The target was a Cyanovirin-N domain-containing protein from Herpotrichiellaceae.

Target sequence: MVRLRLTNNQTGHGVNAEIPLVNHQQPISQFYASSFDSSGKFMINAAELTADFQGVEVVVNAGGQSVTLTTNQNSKQFNGLVDAAHGSILARKA

Starting nanobody, numbered sequentially along the chain: QVQLVESGGGSVQAGGSLRLSCAASGVTGILTAMGWFRQAPGKQREFVAAIKIDNGATYYADSVKGRFTITRDNAKNTMYLQMDSLKPEDTAVYYCNAYVLSSSGTIRAYWGQGTQVTVSS

Computed backbone of the complex, before any changes:
């Protein structure tokens, strides 16, 4: 498991979830659907590894954008707000 | 520990209906939402529906809107998926899941073993 925080820095709202290291893409909704807003959207602009990320690579795909998080680059921003509700996560040992 | 048990799966002809149930037990954190996902052979697991525990808000995948209805029995931690106007493309293993918030503010998803739904033309 790795802990991934997805954040909207405009509102200051961030959500941590535990993500299994299964080396295939998984829908973001598998881990974050309880955080979707009333219209079924999950608006974020940042991703951060917050625990258990030694030797880990995480790729977050949302809103047509992709960010890659690693042990040494464990915080990334998207270009603006994106709706992550239909996005995906790939988490693996690197 | 958290256990999720699905029931109600089976075979039905196109245009038919099924009702799935999911019972949650052993929840030690705050149950924030419950949901349904499905996985057809050779495909990625996909979102079907979810219900938030605090306000009862519901969410549906576009492919099931107007045909599927998610509800919850607040007294029993049991969730239901009413599936109407079933199509062959709804054939999949249906998984219930639960989203539990720990005291550290971290959400963990828990999964049932799945129930098969088969829709024949």
């Amino acid at each position: 498991m790795v802990r991934l925080r997805l954040t909207n820095n405009q509102t200051g709202h961030g959500v941590n979830a535990e993500i299994p290291l299964v080396n295939h893409q998984q829908p973001i909704s598998q881990f974050y659907a309880s955080s979707f807003d009333s219209s079924g959207k999950f608006m974020i602009n940042a991703a951060e590894l917050t625990a258990d990320f030694q030797g880990v690579e995480v790729v977050v795909n949302a809103g047509g954008q992709s960010v890659t998080l690693t042990t040494n680059q464990n915080s990334k921003q998207f270009n603006g707000l994106v709706d992550a509700a239909h996005g995906s996560i790939l988490a693996r040992k690197a | 520990q958290v256990q999720l048990v699905e029931s109600g799966g089976g075979s039905v002809q196109a245009g038919g209906s099924l009702r799935l149930s999911c019972a949650a037990s052993g929840v030690t954190g705050i149950l924030t939402a419950m949901g349904w996902f499905r996985q057809a052979p050779g495909k990625q697991r996909e979102f079907v529906a979810a219900i938030k525990i605090d306000n009862g808000a519901t969410y549906y995948a576009d492919s099931v809107k107007g045909r599927f209805t998610i509800t919850r029995d607040n007294a029993k931690n049991t969730m239901y998926l009413q599936m109407d106007s079933l199509k062959p493309e709804d054939t999949a293993v249906y998984y219930c899941n639960a989203y539990v918030l720990s005291s550290s503010g971290t959400i963990r998803a828990y999964w049932g073993q799945g129930t098969q739904v088969t829709v024949s033309s």

All structures and binding effects described here were predicted by computation, and none was measured experimentally.

The first mutant combined Tyr99Gly, Thr106Ile and Ile107Trp, all in CDR3. Tyr99 had hydrogen-bonded to the backbone of target Ser29 and packed against Gln30, Phe31, Ala33 and Ser34. Thr106 had hydrogen-bonded to target Arg3 and lain against it and Asn16 to Glu18. Ile107 had touched target Val15 and paired its backbone with Asn16 and Glu18. The mutant's predicted affinity decreased sharply. No reliable pose emerged, and the loss could not be assigned to any one substitution.

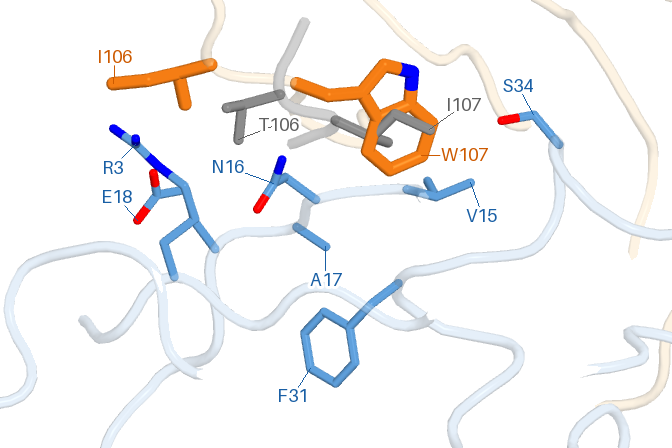
Ile107Trp and Thr106Ile near target Arg3 and Val15 to Glu18, with old side chains in gray, new ones in orange and target residues in blue. These views use one predicted model apiece and draw its polar contacts as dashes; some don't hold up in repeat predictions, and the text doesn't count them.

The next mutant carried Ala33Val in CDR1, Tyr59Trp in CDR2 and Ile107Ala. The binder's Ala33 had rested on target Ser34, Tyr59 had touched target Gly40 and hydrogen-bonded to the Asp37 backbone, and Ile107 had lain against target Val15. Computationally, this binder bound very unfavorably compared with the parent, still the starting design. Its placement was uncertain, and with all three loops altered, the cause remained open.

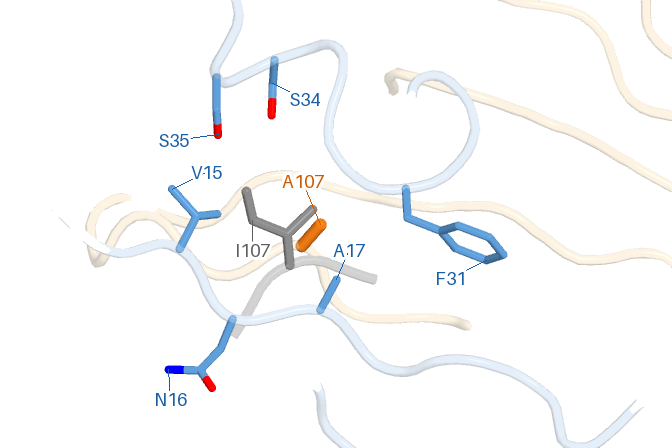
Ile107Ala with target Val15, Asn16, Ala17, Phe31, Ser34 and Ser35.

Tyr99Leu, Ile107Arg and Arg108Lys replaced the aromatic ring on the target's Ser29 to Ser34 helix, the side chain on target Val15, and the salt-bridge partner of target Glu18. When they were introduced into the parent, predicted binding held steady, and the parent was kept. Leu99 packed on target Phe31 and Ala33, and the binder's Ala109 also reached Phe31. Arg107 preserved the backbone pairing, lay along target Val15 and Ala17, and hydrogen-bonded to Ser34 and Ser35. Lys108 only grazed target Met1 and Glu18. Gains at one position may have offset losses at another.

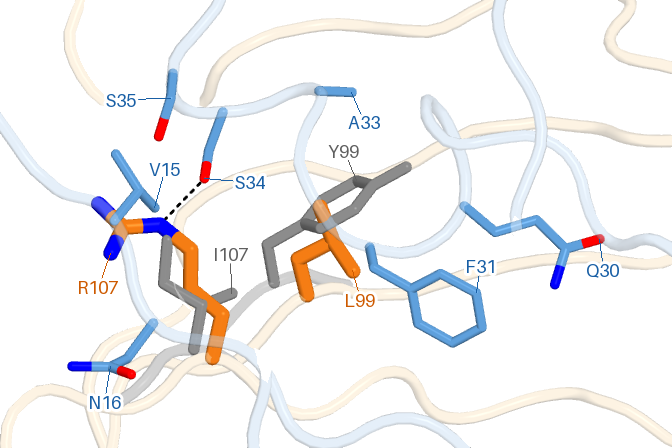
Ile107Arg and Tyr99Leu with target Val15, Asn16, Gln30, Phe31 and Ala33 to Ser35.

Ala33Thr put a branched, hydroxyl-bearing side chain in place of the CDR1 methyl group that sat on target Ser34. It yielded a binder predicted to grip the target less firmly than the parent did. The complex could not be modelled with confidence, so crowding against Ser34 was only a possible explanation.

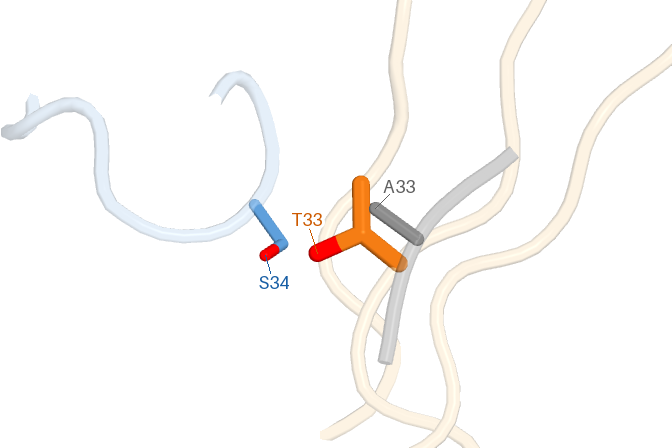
Ala33Thr beside target Ser34.

Ala33Ile, Tyr59Pro and Arg108Ser were examined together. The original residues had touched target Ser34, the Asp37 to Gly40 loop, and Glu18, respectively. The predicted call was greatly reduced binding, and no dependable pose was found. Proline constrains the backbone, serine cannot form a salt bridge, and isoleucine needs more room than alanine, so any of them could have contributed.

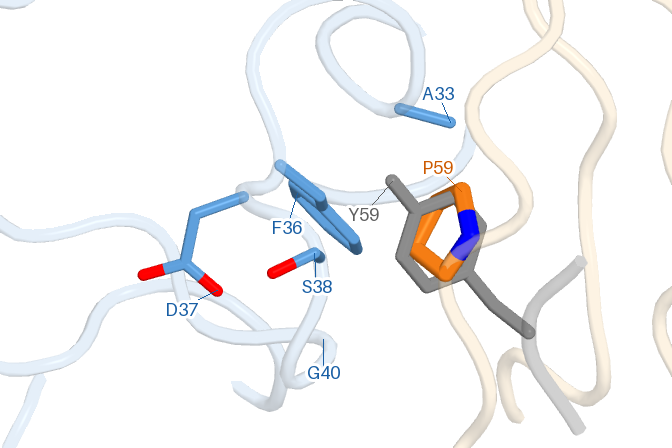
Tyr59Pro with target Ala33, Phe36, Asp37, Ser38 and Gly40.

Ile107Val removed one carbon from the CDR3 residue that touched target Val15 and paired with the backbone of Asn16 and Glu18. Benchmarked against the parent, the mutant ranked about equally for predicted binding and was not carried forward. Val107 kept the backbone bond to target Asn16, while the other contacts at this position faded, as did a hydrogen bond from the binder's Thr32 to target Ser34. Valine, which suits an extended backbone, apparently preserved enough of the pairing.

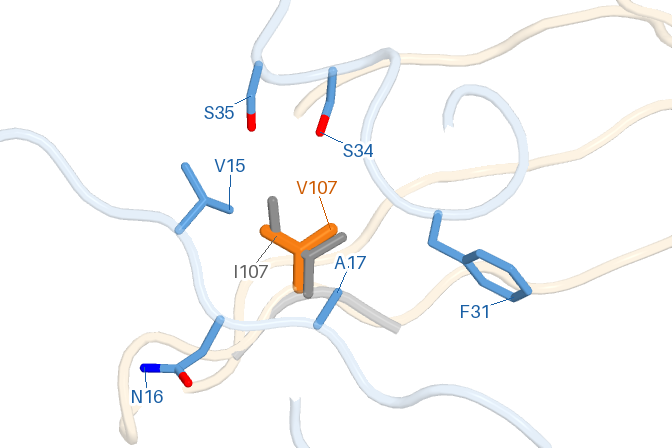
Ile107Val with target Val15, Asn16, Ala17, Phe31, Ser34 and Ser35.

Another mutant joined Tyr99Arg and Thr106Ala to Ile107Val. Tyr99 had covered the target helix, while Thr106 and Ile107 had run along the Val15 to Glu18 strand. Predicted affinity decreased steeply, and the binder had no well-defined position. Since Ile107Val alone had been tolerated, suspicion fell on the charge at 99, the shortened side chain at 106, or their combination.

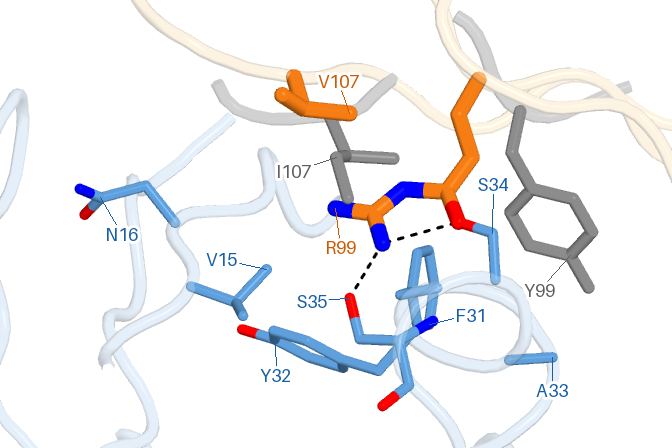
Tyr99Arg and Ile107Val with target Val15, Asn16 and Phe31 to Ser35.

Ala109Phe placed an aromatic ring at a CDR3 position that had only brushed target Gln30. Computationally, the binder carrying it bound far less favorably than the parent. No trustworthy pose was obtained. The slight contact made by alanine perhaps did not mean that there was room for a ring beside the helix.

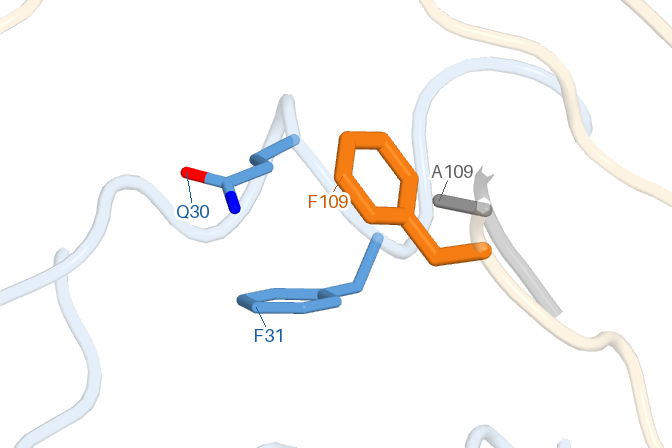
Ala109Phe with target Gln30 and Phe31.

Ala33Leu enlarged the CDR1 side chain resting on target Ser34 without adding polarity. When it was introduced into the parent, predicted binding declined markedly, and the pose became unreliable. Taken with the threonine mutant, this suggested a site with little tolerance for anything beyond a methyl group.

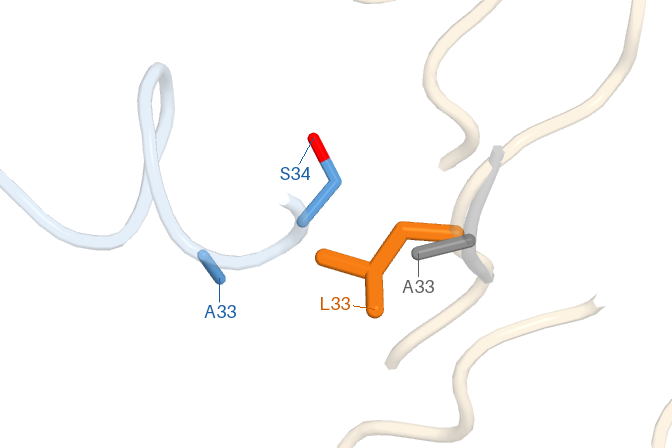
Ala33Leu near target Ala33 and Ser34, with the mutant laid onto the parent's pose.

Tyr99Gly was then made alone, removing the side chain that lay across target Gln30, Phe31, Ala33 and Ser34 at the residue bonded to the Ser29 backbone. It yielded a binder predicted to grip the target much less firmly, with no settled pose. Leucine had been accommodated here in combination, so the likely problem was the loss of nonpolar bulk against the helix, perhaps together with glycine's added flexibility.

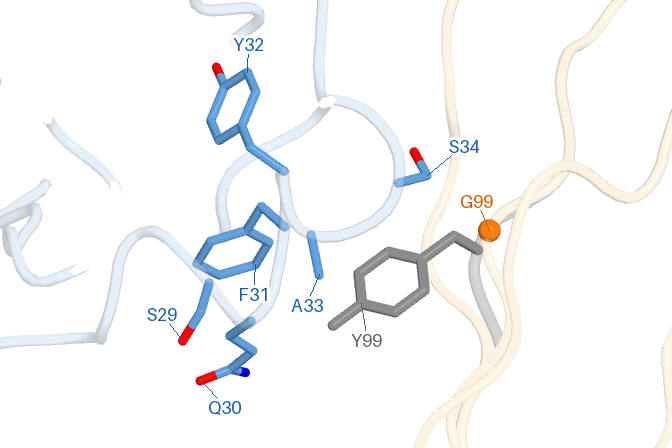
Tyr99Gly with the target helix from Ser29 to Ser34.

Ile107Ala was also examined alone, trimming the side chain that touched target Val15 to a methyl group. The predicted call was strongly reduced binding, and the model gave no convincing placement. Alanine can make the same backbone hydrogen bonds as isoleucine, so those groups were evidently not enough. Valine, and arginine in combination, had been tolerated, suggesting that the pairing needed support from a larger side chain.

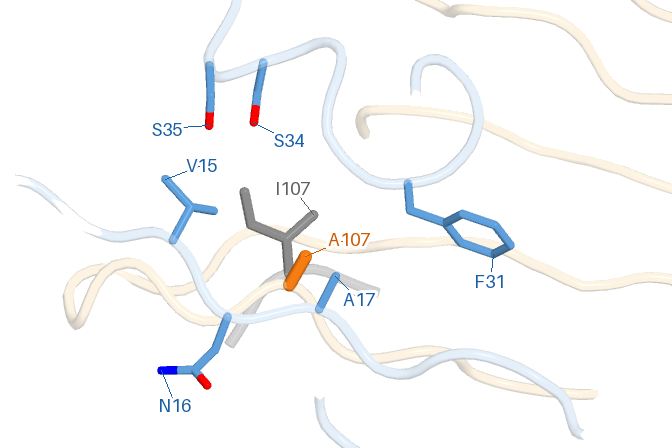
Ile107Ala with target Val15 to Ala17, Phe31, Ser34 and Ser35.

Thr106Val exchanged a hydroxyl for a methyl group at the CDR3 residue that hydrogen-bonded to target Arg3 and lay against Arg3, Asn16, Ala17 and Glu18. Benchmarked against the parent, the mutant ranked far higher for predicted binding and became the new parent. Val106 packed on the same residues without the hydrogen bond. The site probably preferred a nonpolar group of the same shape, which could lie against the hydrocarbon parts of these residues without the cost of stripping water from a hydroxyl.

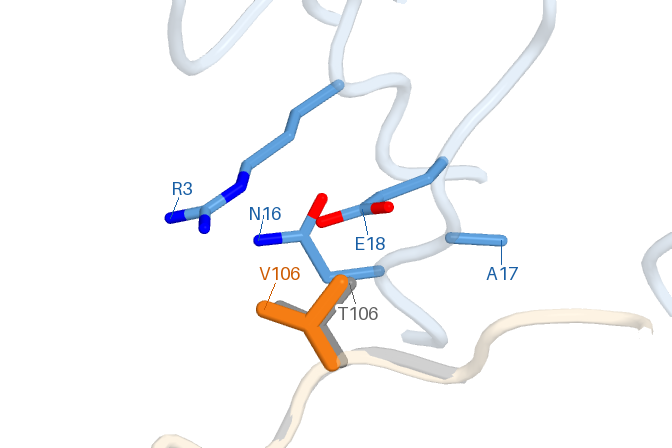
Thr106Val with target Arg3, Asn16, Ala17 and Glu18.

Tyr59Asp was made on this Val106 parent, in which the CDR2 tyrosine hydrogen-bonded to the backbone of target Asp37 and packed against Ser38 and Gly40. The mutant's predicted affinity decreased. Asp59 made only glancing contact with target Phe36 and Gly40. It was probably too short to replace the tyrosine, and its negative charge may have been unwelcome near target Asp37.

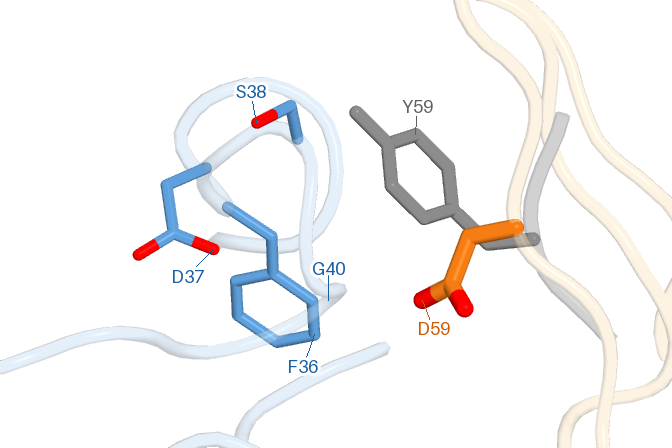
Tyr59Asp with target Phe36, Asp37, Ser38 and Gly40.

Ala33Ser added just a hydroxyl to the CDR1 methyl group on target Ser34. Computationally, the binder carrying it bound much less favorably than the parent, and its pose was uncertain. Size alone seemed an inadequate explanation for so small a change. Burying a hydroxyl may have been costly here, much as extra bulk seemed to be, although no contacts were available to confirm this.

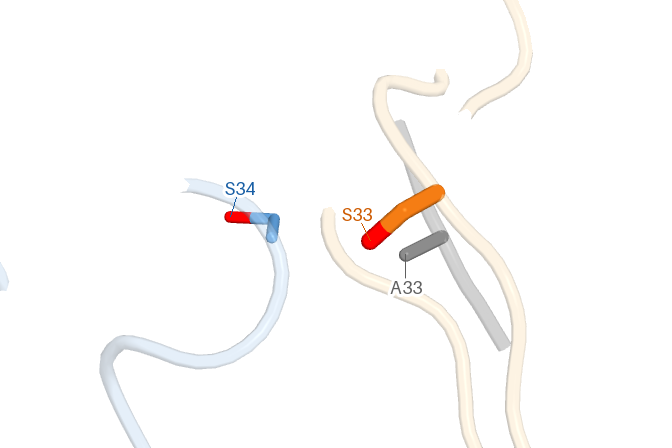
Ala33Ser beside target Ser34.

Val106Leu lengthened the side chain lying on target Arg3 and Asn16 to Glu18 and moved its branch point outward. When it was introduced into the parent, predicted binding declined sharply. Leu106 touched the same residues. Elsewhere, the binder's Thr32 lost its hydrogen bond to target Ser34, framework Gln44 gained one to the target Gln25 backbone, and Arg108 packed on target Glu18 while approaching the like-charged Arg3. These shifts did not clearly explain the size of the loss, but the site seemed to need valine's compact shape as well as its nonpolar character.

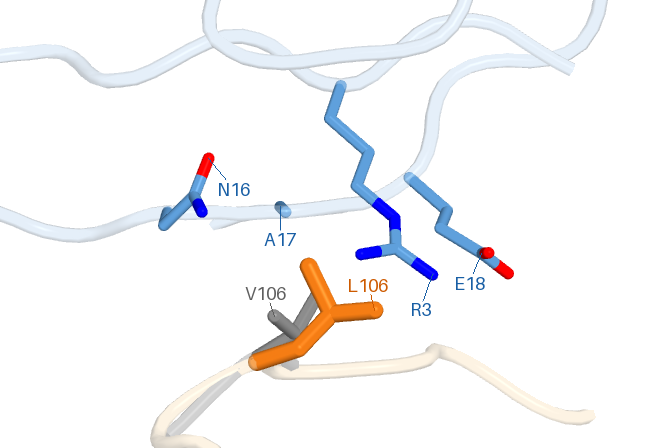
Val106Leu with target Arg3 and Asn16 to Glu18.

Thr32Val in CDR1 was combined with Leu101Glu and Ser104Glu in CDR3. Thr32 had hydrogen-bonded to target Ser34, whereas Leu101 and Ser104 had made no persistent target contact. Together they yielded a binder predicted to grip the target more firmly, and it became the parent. Glu104 formed a salt bridge with target Arg3, Val32 touched Ser34 only lightly, and Glu101 remained without a steady partner. The binder's Phe47 and Tyr59 both packed on target Ala33, and Tyr59 traded its hydrogen bond to the Asp37 backbone for one to the Ala33 backbone. The new charge pair was a plausible contributor, but no mutant separated the three substitutions.

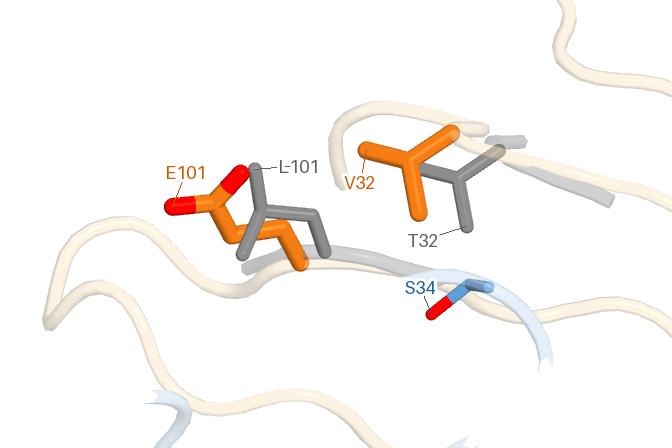
Thr32Val and Leu101Glu, with target Ser34.

Tyr99Leu was examined alone on that parent, where Tyr99 hydrogen-bonded to the backbone of target Ser29 and Gln30 and packed on Gln30, Phe31, Ala33 and Ser34. The predicted call was enhanced binding, and the substitution was carried forward. Leu99 gave up the hydrogen bonds and packed on target Phe31, Tyr32 and Ala33. The binder's Val32 settled onto target Ser34, and framework Phe37 and Phe47 gained contacts with target Pro27 and Ser29, respectively. Phe47 and Tyr59 lost their contacts with target Ala33. Leucine probably let the helix seat more snugly while retaining the nonpolar bulk that glycine lacked.

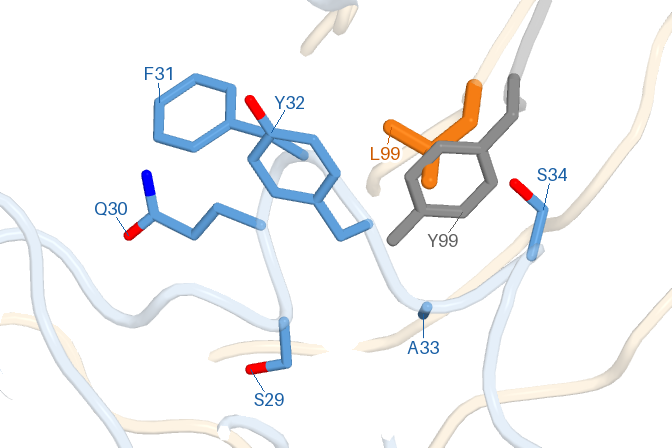
Tyr99Leu with target Ser29, Gln30, Phe31, Tyr32, Ala33 and Ser34.

Asn97Tyr enlarged a residue at the base of CDR3 that had only skimmed target Gln30. Benchmarked against the Leu99 parent, the mutant ranked lower for predicted binding. Tyr97 packed on target Gln30 and hydrogen-bonded to the Ser29 backbone, while the binder's Arg108 no longer packed on target Glu18 or sat close to Arg3. The added contacts did not explain the decline, though the ring may have disturbed the fit of CDR3.

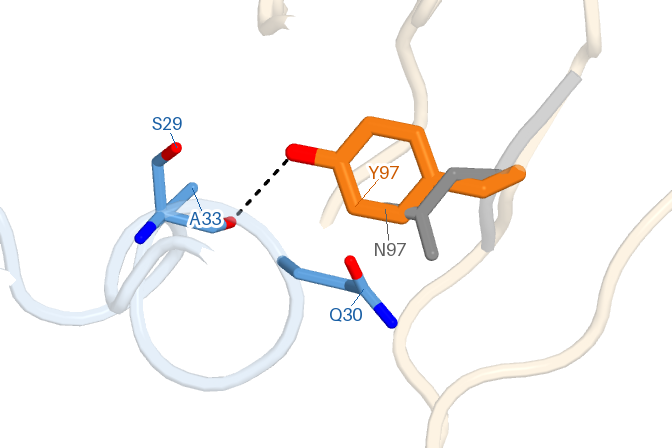
Asn97Tyr with target Ser29, Gln30 and Ala33.

The best design overall was the Leu99 parent, carrying Thr32Val, Tyr99Leu, Leu101Glu, Ser104Glu and Thr106Val. It had a confidently modelled interface and was predicted to bind far better than the starting nanobody.

Final sequence: QVQLVESGGGSVQAGGSLRLSCAASGVTGILVAMGWFRQAPGKQREFVAAIKIDNGATYYADSVKGRFTITRDNAKNTMYLQMDSLKPEDTAVYYCNALVESSEGVIRAYWGQGTQVTVSS

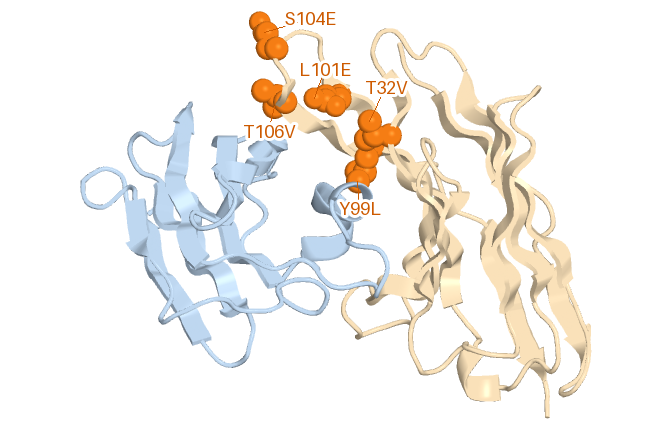
The whole final complex, with the target in pale blue, the binder in pale orange and the side chains that differ from the start as orange spheres.

Along the target's Val15 to Glu18 strand and neighboring Arg3, the predictions favored a compact, nonpolar valine at binder position 106 over threonine or leucine. Position 107 paired backbones with the strand and appeared to need a side chain larger than alanine, with isoleucine and valine performing alike. Arg108 supplied a salt bridge to target Glu18, though it was never changed alone. Glu104 belonged to a favorable combination, but its salt bridge to target Arg3 was not among the final model's contacts, leaving its value uncertain.

Against the target's Ser29 to Ser34 helix, the predictions favored leucine at binder position 99 and alanine at 33, with Val32, Ala109 and framework Phe37, Phe47 and Trp111 completing the packing. At the following target loop, Lys52 and Tyr59 hydrogen-bonded to the backbone, and tyrosine was preferred to aspartate at 59. The changes to avoid were glycine at 99, alanine at 107, larger or polar residues at 33, and aromatic rings at 97 or 109. Overall, the predictions favored closely fitting nonpolar side chains at 99 and 106, even at the cost of hydrogen bonds.